# A minibinder against a Pseudomonadota carrier domain

The binder covered a largely hydrophobic, helical surface of a carrier domain-containing protein from a Pseudomonadota bacterium, together with neighbouring loops rich in aspartate. All structures and effects on binding came from computational prediction, and none was measured.

Target: MLSALTLDPDIRGVSLNPTDVVQNIIRILRTEFPVLLDIDLQPTTTLLSSGLLDSFAMVTLLASLEQGYAINVDADTLDVMLFETPESIASIVLDAKYHSKG

Starting binder: SIEEKIEELAEALAEEDEAFAEWAGRKFKKLLRKGKKKSMKRLAEFLRELLEDDYPQYNDEFDELIEAIEEAQ

The two are predicted to dock like this:
Amino acid sequence: MLSALTLDPDIRGVSLNPTDVVQNIIRILRTEFPVLLDIDLQPTTTLLSSGLLDSFAMVTLLASLEQGYAINVDADTLDVMLFETPESIASIVLDAKYHSKG
Amino acid sequence: SIEEKIEELAEALAEEDEAFAEWAGRKFKKLLRKGKKKSMKRLAEFLRELLEDDYPQYNDEFDELIEAIEEAQ
């Protein structure tokens, strides 16, 4: 039951690893966008170019990630291509956490 | 003014999603208060690019904000 040891309902005070962030993003996607519940989402599943999510869903996800991870995403680092897969979305979160270290 | 265009954009976006509209308004106003006009323009361009194919009704609002930012520079 390794998943219970890696589940982190609160990211404050815990180091983020990329695999956990990707899985959290997949969970958020399935929770916020029920159309994805029947899709086997993988870290490399295309979301934007495949049309699985519309573009407004992507901007809503960005706002949700900022609030949920308590991060401030730097507008200068944003690129539409970063919203293509759960892995690339996770890189947005990880970069924001890394750059928030002062 | 840039602030007026930020408010107009947020009001337009609120028709689709109030939570995102509030987030966008706060994000743009924070950048404006910090004097980060280049970052503000980048954010507006990013959101416009992401939304323009499926939500072209916001293109004018984004373009007006971008123009206001450019005129202030």
């Amino acid at each position: 039951m390794l998943s219970a040891l890696t589940l982190d309902p609160d990211i404050r005070g815990v180091s983020l690893n990329p695999t956990d962030v990707v899985q959290n993003i997949i969970r958020i996607l399935r929770t916020e966008f029920p159309v994805l519940l029947d899709i086997d989402l993988q870290p490399t599943t295309t979301l934007l170019s495949s049309g699985l999510l519309d573009s407004f869903a992507m901007v809503t996800l960005l706002a949700s990630l900022e609030q949920g991870y308590a991060i401030n995403v730097d507008a200068d680092t944003l690129d539409v291509m970063l919203f293509e897969t759960p892995e690339s979305i996770a890189s947005i979160v990880l970069d924001a956490k890394y750059h928030s270290k002062g | 003014s840039i602030e007026e265009k930020i408010e107009e954009l947020a009001e337009a976006l609120a028709e689709e999603d109030e939570a995102f509209a509030e987030w966008a308004g706060r994000k743009f106003k924070k950048l404006l208060r910090k004097g980060k006009k280049k970052s503000m323009k980048r954010l507006a361009e990013f959101l416009r690019e992401l939304l323009e194919d499926d939500y072209p009704q916001y293109n004018d609002e984004f373009d007006e904000l971008i123009e206001a930012i450019e005129e202030a520079q």

The starting design had four helices and 73 residues. Helix 2 lay against target V59, L62, A63 and E66, helix 3 reached from target S55 to F83, and several binder side chains surrounded target F56. All mutations were in the binder. Each mutant was built on the best design so far and compared with it.

## Target F56 and the face of helix 3

The predicted verdict on L13->Y, F20->V and R42->P was reduced binding. Binder Y13 and V20 kept their predecessors' contacts, but P42 gave up a hydrogen bond to the backbone of target L78. Proline may also have distorted helix 3, where binder L47 and L50 lost target V59.

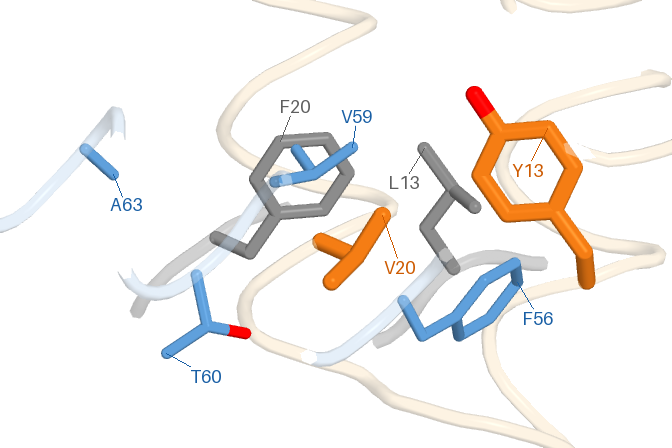
F20->V and L13->Y near target F56 and V59, with old side chains gray, new ones orange and target residues blue. Each close-up shows one of several predicted models, with close polar atoms joined by dashes; only those that persist from model to model count as bonds in the text.

Against the starting design, E16->A, L43->M and Y55->L were predicted to make a poorer binder. Binder A16 still touched target F56, and M43 additionally reached target L78. However, binder L55 could not hydrogen-bond to target D54, and binder W23 lost its bond to target E66. These polar losses may have outweighed the added packing.

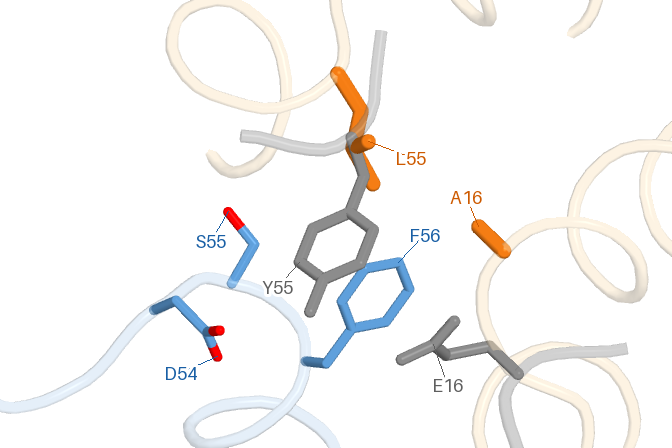
Y55->L and E16->A beside target D54, S55 and F56.

In the model, E16->D, F46->W and N59->D reduced binding. Binder D16 and W46 retained their partners, and position 59 stayed off the interface. Binder L50 lost target L48 and M58, perhaps because the bulkier tryptophan displaced helix 3.

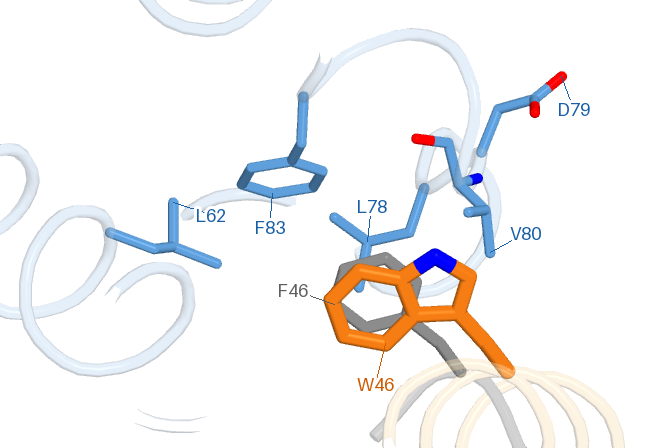
F46->W with target L78, D79, V80 and F83.

For K30->V, R42->F and Y55->F, the computed verdict was weaker binding. Binder position 30 had scarcely met the target, whereas the two new phenylalanines removed hydrogen bonds to target L78 and D54. Binder F55 still lay against target F56, suggesting that the ring alone did not replace tyrosine.

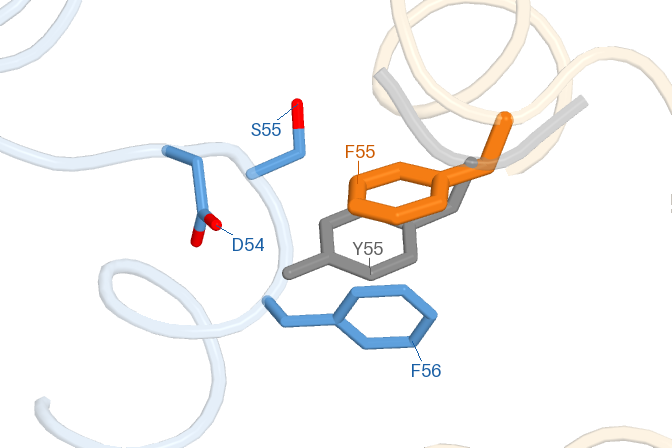
Y55->F beside target D54, S55 and F56.

## Helix 2 and target E66

E11->A, F20->I and W23->Y were predicted to leave the design a better binder. Binder A11 lay outside the interface, while I20 added target T60 to the contacts with F56 and V59. Binder Y23 preserved the packing on target L62, A63 and E66 and the hydrogen bond to E66. The smaller side chains may have seated helix 2 better, although no mutation was tested alone. All three were carried forward.

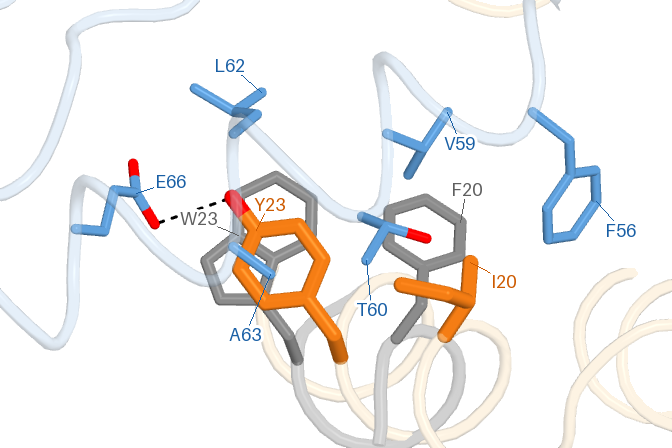
W23->Y and F20->I along target F56, V59, T60, L62, A63 and E66.

The modelled effect of E16->S and K27->I was to reduce binding sharply. Binder S16 stayed on target F56. Lysine 27, however, had formed a salt bridge with target E66 and hydrogen bonds to N72 and the V73 backbone, none of which isoleucine could supply. That loss was the likely cause, and a new bond from binder K30 to target N72 did not compensate.

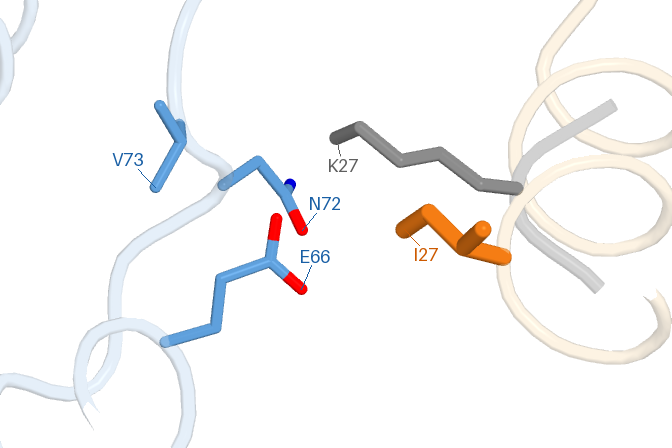
K27->I near target E66, N72 and V73.

## Helix 3 and the hydrophobic patch

The predicted verdict on I20->M, F46->H and L47->E was greatly reduced binding. The model could not place this mutant reliably, so its contacts were unknown. Histidine replaced the phenylalanine that had covered target L78, V80 and F83, and glutamate brought charge near target V59. Both plausibly suited this nonpolar surface poorly.

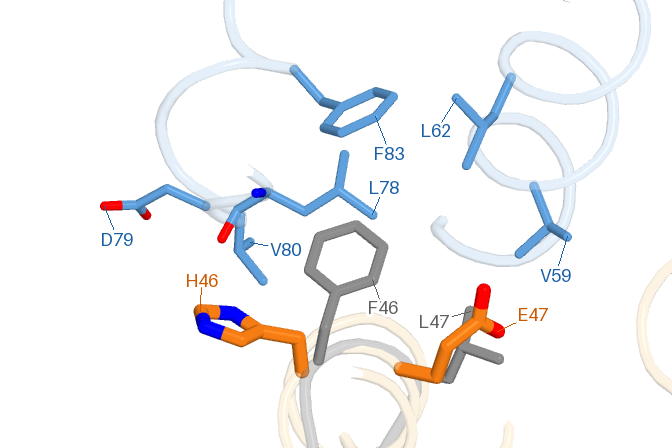
F46->H and L47->E laid onto the earlier design's pose, near target V59, L78, V80 and F83.

Against the best design so far, D17->Y, R42->Y and L50->W were expected to give a far poorer binder. No dependable binding arrangement emerged. Binder L50 had fitted against target S55, M58 and V80, where tryptophan may have been too large, but the two tyrosines could also have contributed.

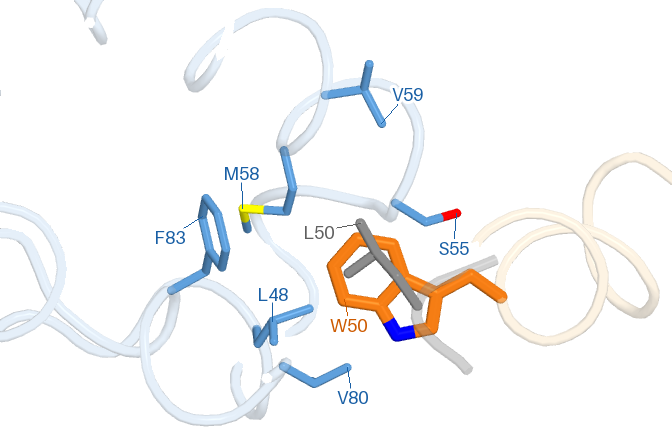
L50->W among target L48, S55, M58, V59 and V80.

L47->P and E49->N sharply lowered predicted binding, and the docking again became uncertain. Binder L47 had only grazed target V59, while E49 had rested on target V80. Proline lacks the backbone NH that a helix needs, so disruption of helix 3 was a plausible explanation.

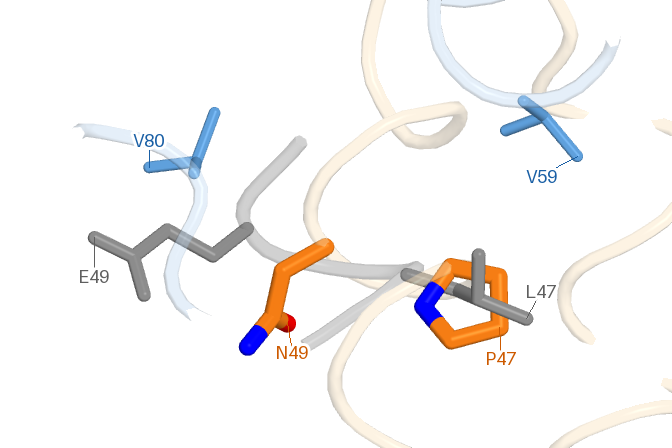
E49->N and L47->P near target V59 and V80.

## The periphery and the centre

For A19->E, K37->L and Y58->F, the computed verdict was improved binding. Binder positions 19 and 37 made no lasting target contact, and binder F58 packed on target F56 as the tyrosine had. Binder L51 gained target V59, while binder L13 lost target F56. Removing the hydroxyl may have suited the nonpolar setting, but the contacts did not clearly explain the gain. All three mutations were retained.

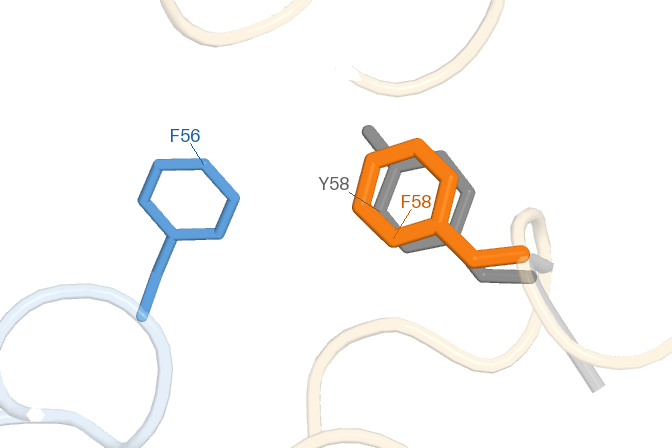
Y58->F beside target F56.

E16->R, R42->H and L50->F were predicted to leave a much poorer binder. Binder R16 remained on target F56, H42 hydrogen-bonded to the backbone of target A75 and L78, and F50 additionally reached target L48, V59 and F83. Only binder L51 lost a partner, target V59. The contacts did not account for the decline, although crowding by the ring was possible.

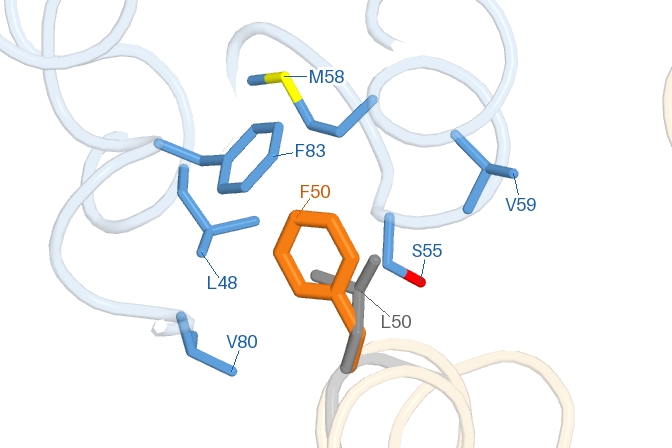
L50->F among target L48, S55, M58, V59, V80 and F83.

What L31->I and F62->L did, in the model, was boost binding. Binder I31 just brushed target A75, and binder L62 stayed clear of the interface. Binder D54 even lost its hydrogen bond to target S55. The benefit may instead have come from packing within the binder. Both mutations were carried forward.

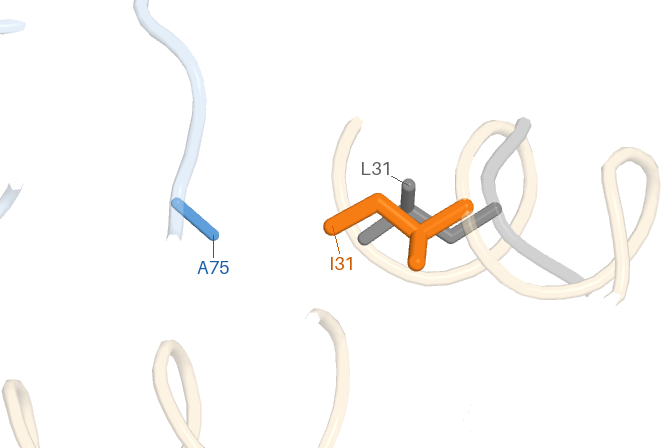
L31->I near target A75.

The predicted verdict on E16->T, I20->F and E71->A was a large loss of binding. Binder T16 kept target F56, and A71 made no steady contact. The restored F20 extended to target A63, but binder Y23 lost target V59 and L62, suggesting that the two rings competed for space.

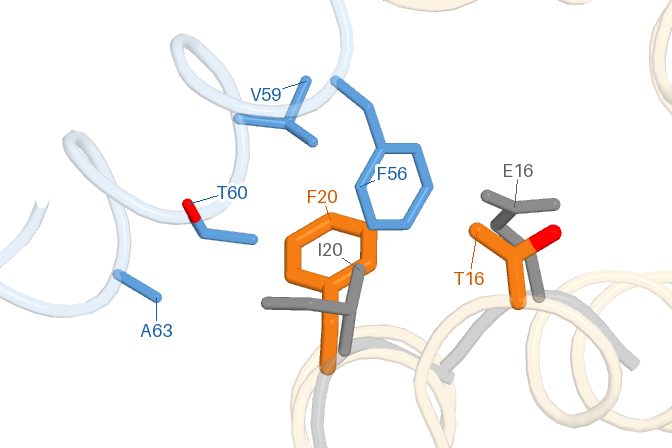
I20->F and E16->T near target F56, V59, T60 and A63.

Against the best design so far, E16->H and L50->I were expected to give a poorer binder. Binder H16 still met target F56. Binder I50 kept the backbone hydrogen bond to target S55, but both it and binder L51 stopped packing on that serine. Isoleucine branches nearer the backbone and may have fitted less well than leucine.

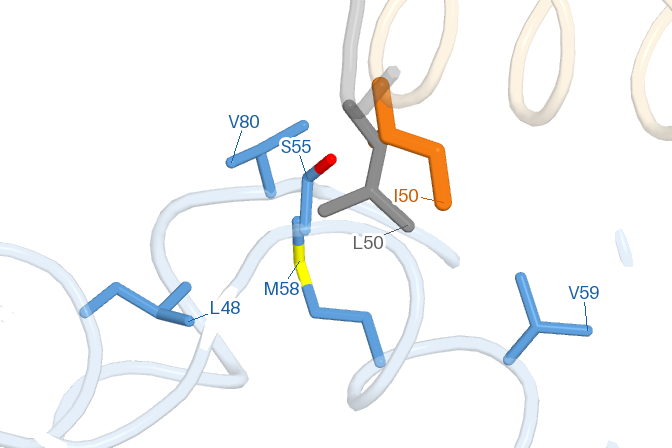
L50->I near target S55, M58 and V80.

## The acidic rim

Y23->H and S39->D greatly reduced modelled binding. Binder H23 hydrogen-bonded to target E66 and Q67 but no longer covered V59 or L62. Binder D39 exchanged a hydrogen bond to target D76 for a negative charge close to target D74 and D76. Lost packing and repulsion probably both counted.

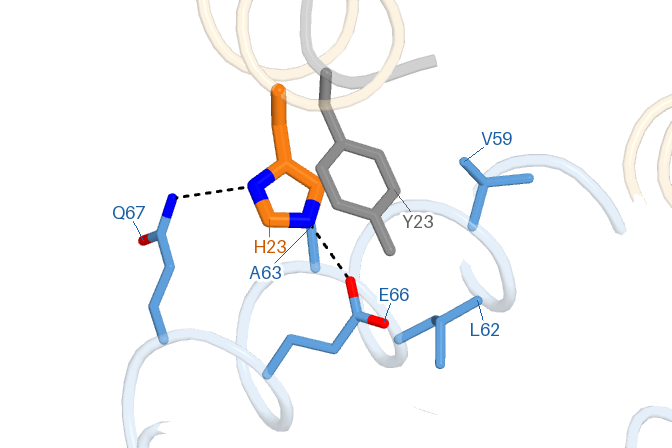
Y23->H near target V59, L62, A63, E66 and Q67.

For L50->F, D54->S and F58->S, the computed verdict was much weaker binding. Binder F50 again made broader contacts, while binder S54, like the aspartate, only skimmed target S55. Binder S58 no longer reached target F56, and binder Y55 lost target D54. The repeated decline with F50 suggested a poor fit, although its effect was never isolated.

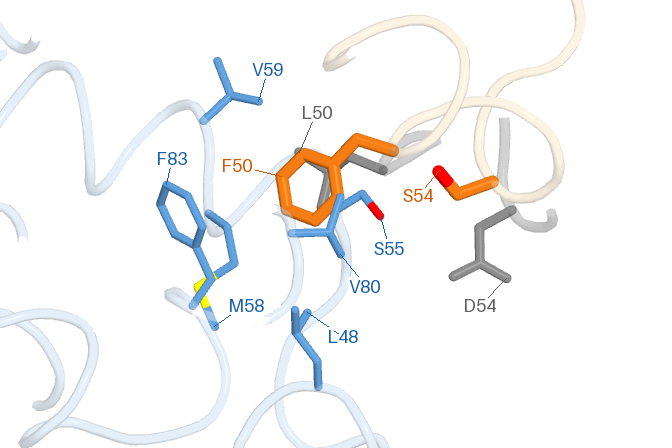
L50->F and D54->S near target S55, M58, V59 and V80.

E16->V and K38->V were predicted to leave binding essentially unchanged, and were not retained. Binder V16 packed on target F56 as glutamate had, and K38 had been only marginally in touch with target D76. Neither original charge appeared essential.

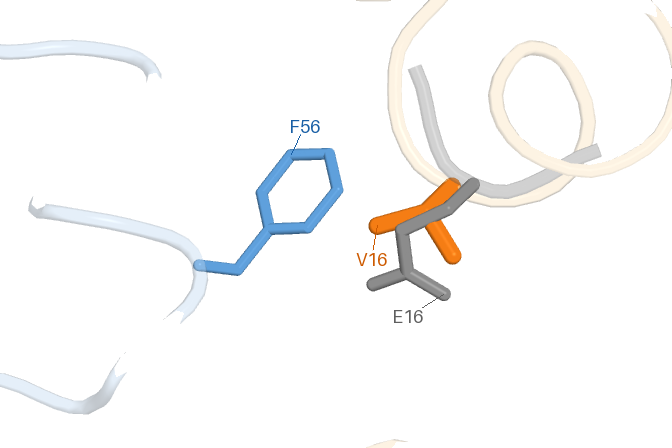
E16->V beside target F56.

The modelled effect of K30->L, R42->M and Y55->E was to weaken binding severely. Binder K30 and R42 had by then only faint target contacts, and M42 packed on target D76. Binder E55 replaced the hydrogen bond to target D54 with a like charge, so repulsion was a likely contributor. Removing two positive charges near an acidic surface may have added to it.

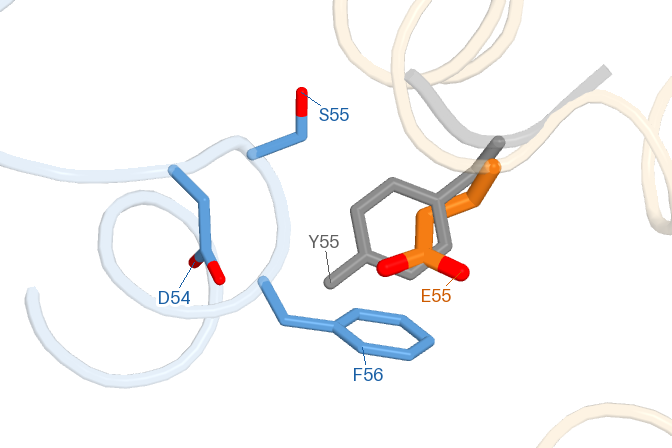
Y55->E beside target D54, S55 and F56.

## The interface as a whole

The best design carried E11->A, A19->E, F20->I, W23->Y, L31->I, K37->L, Y58->F and F62->L. It had a confidently modelled interface and was predicted to bind far better than the starting design.

Final binder: SIEEKIEELAAALAEEDEEIAEYAGRKFKKILRKGKLKSMKRLAEFLRELLEDDYPQFNDELDELIEAIEEAQ

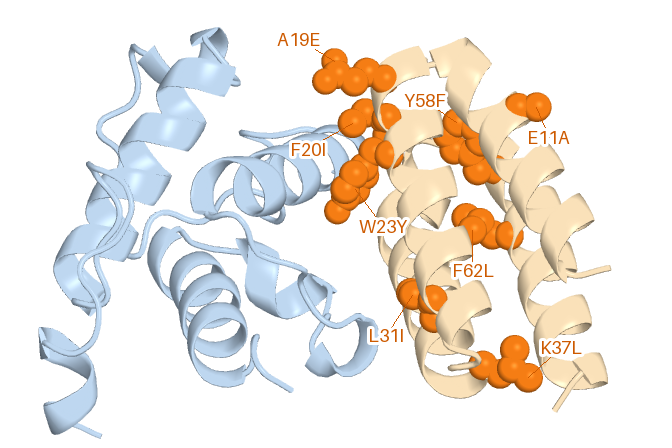
The final complex, with the target pale blue, the binder pale orange and side chains that differ from the start as orange spheres.

The predictions favored a hydrophobic centre whose side chains fitted without crowding. Binder L50 suited target S55, M58 and V80, and binder F46 suited target L78, V80 and F83. Binder I20 and Y23 together covered the target helix from F56 to E66, while binder L13, L51, Y55 and F58 helped enclose target F56. Binder position 16 accepted valine as well as glutamate.

At the rim, the predictions favored hydrogen-bond donors and positive charge: binder K27 and Y23 for target E66, binder S39 for target D76, and binder Y55 for target D54. Because mutations were always tested in groups, these preferences remained inferences. The changes to avoid, by prediction, were acidic residues at binder positions 39 and 55, loss of the lysine at 27, proline in helix 3, and larger rings at 46 or 50 or beside Y23 at position 20, even when they added contacts.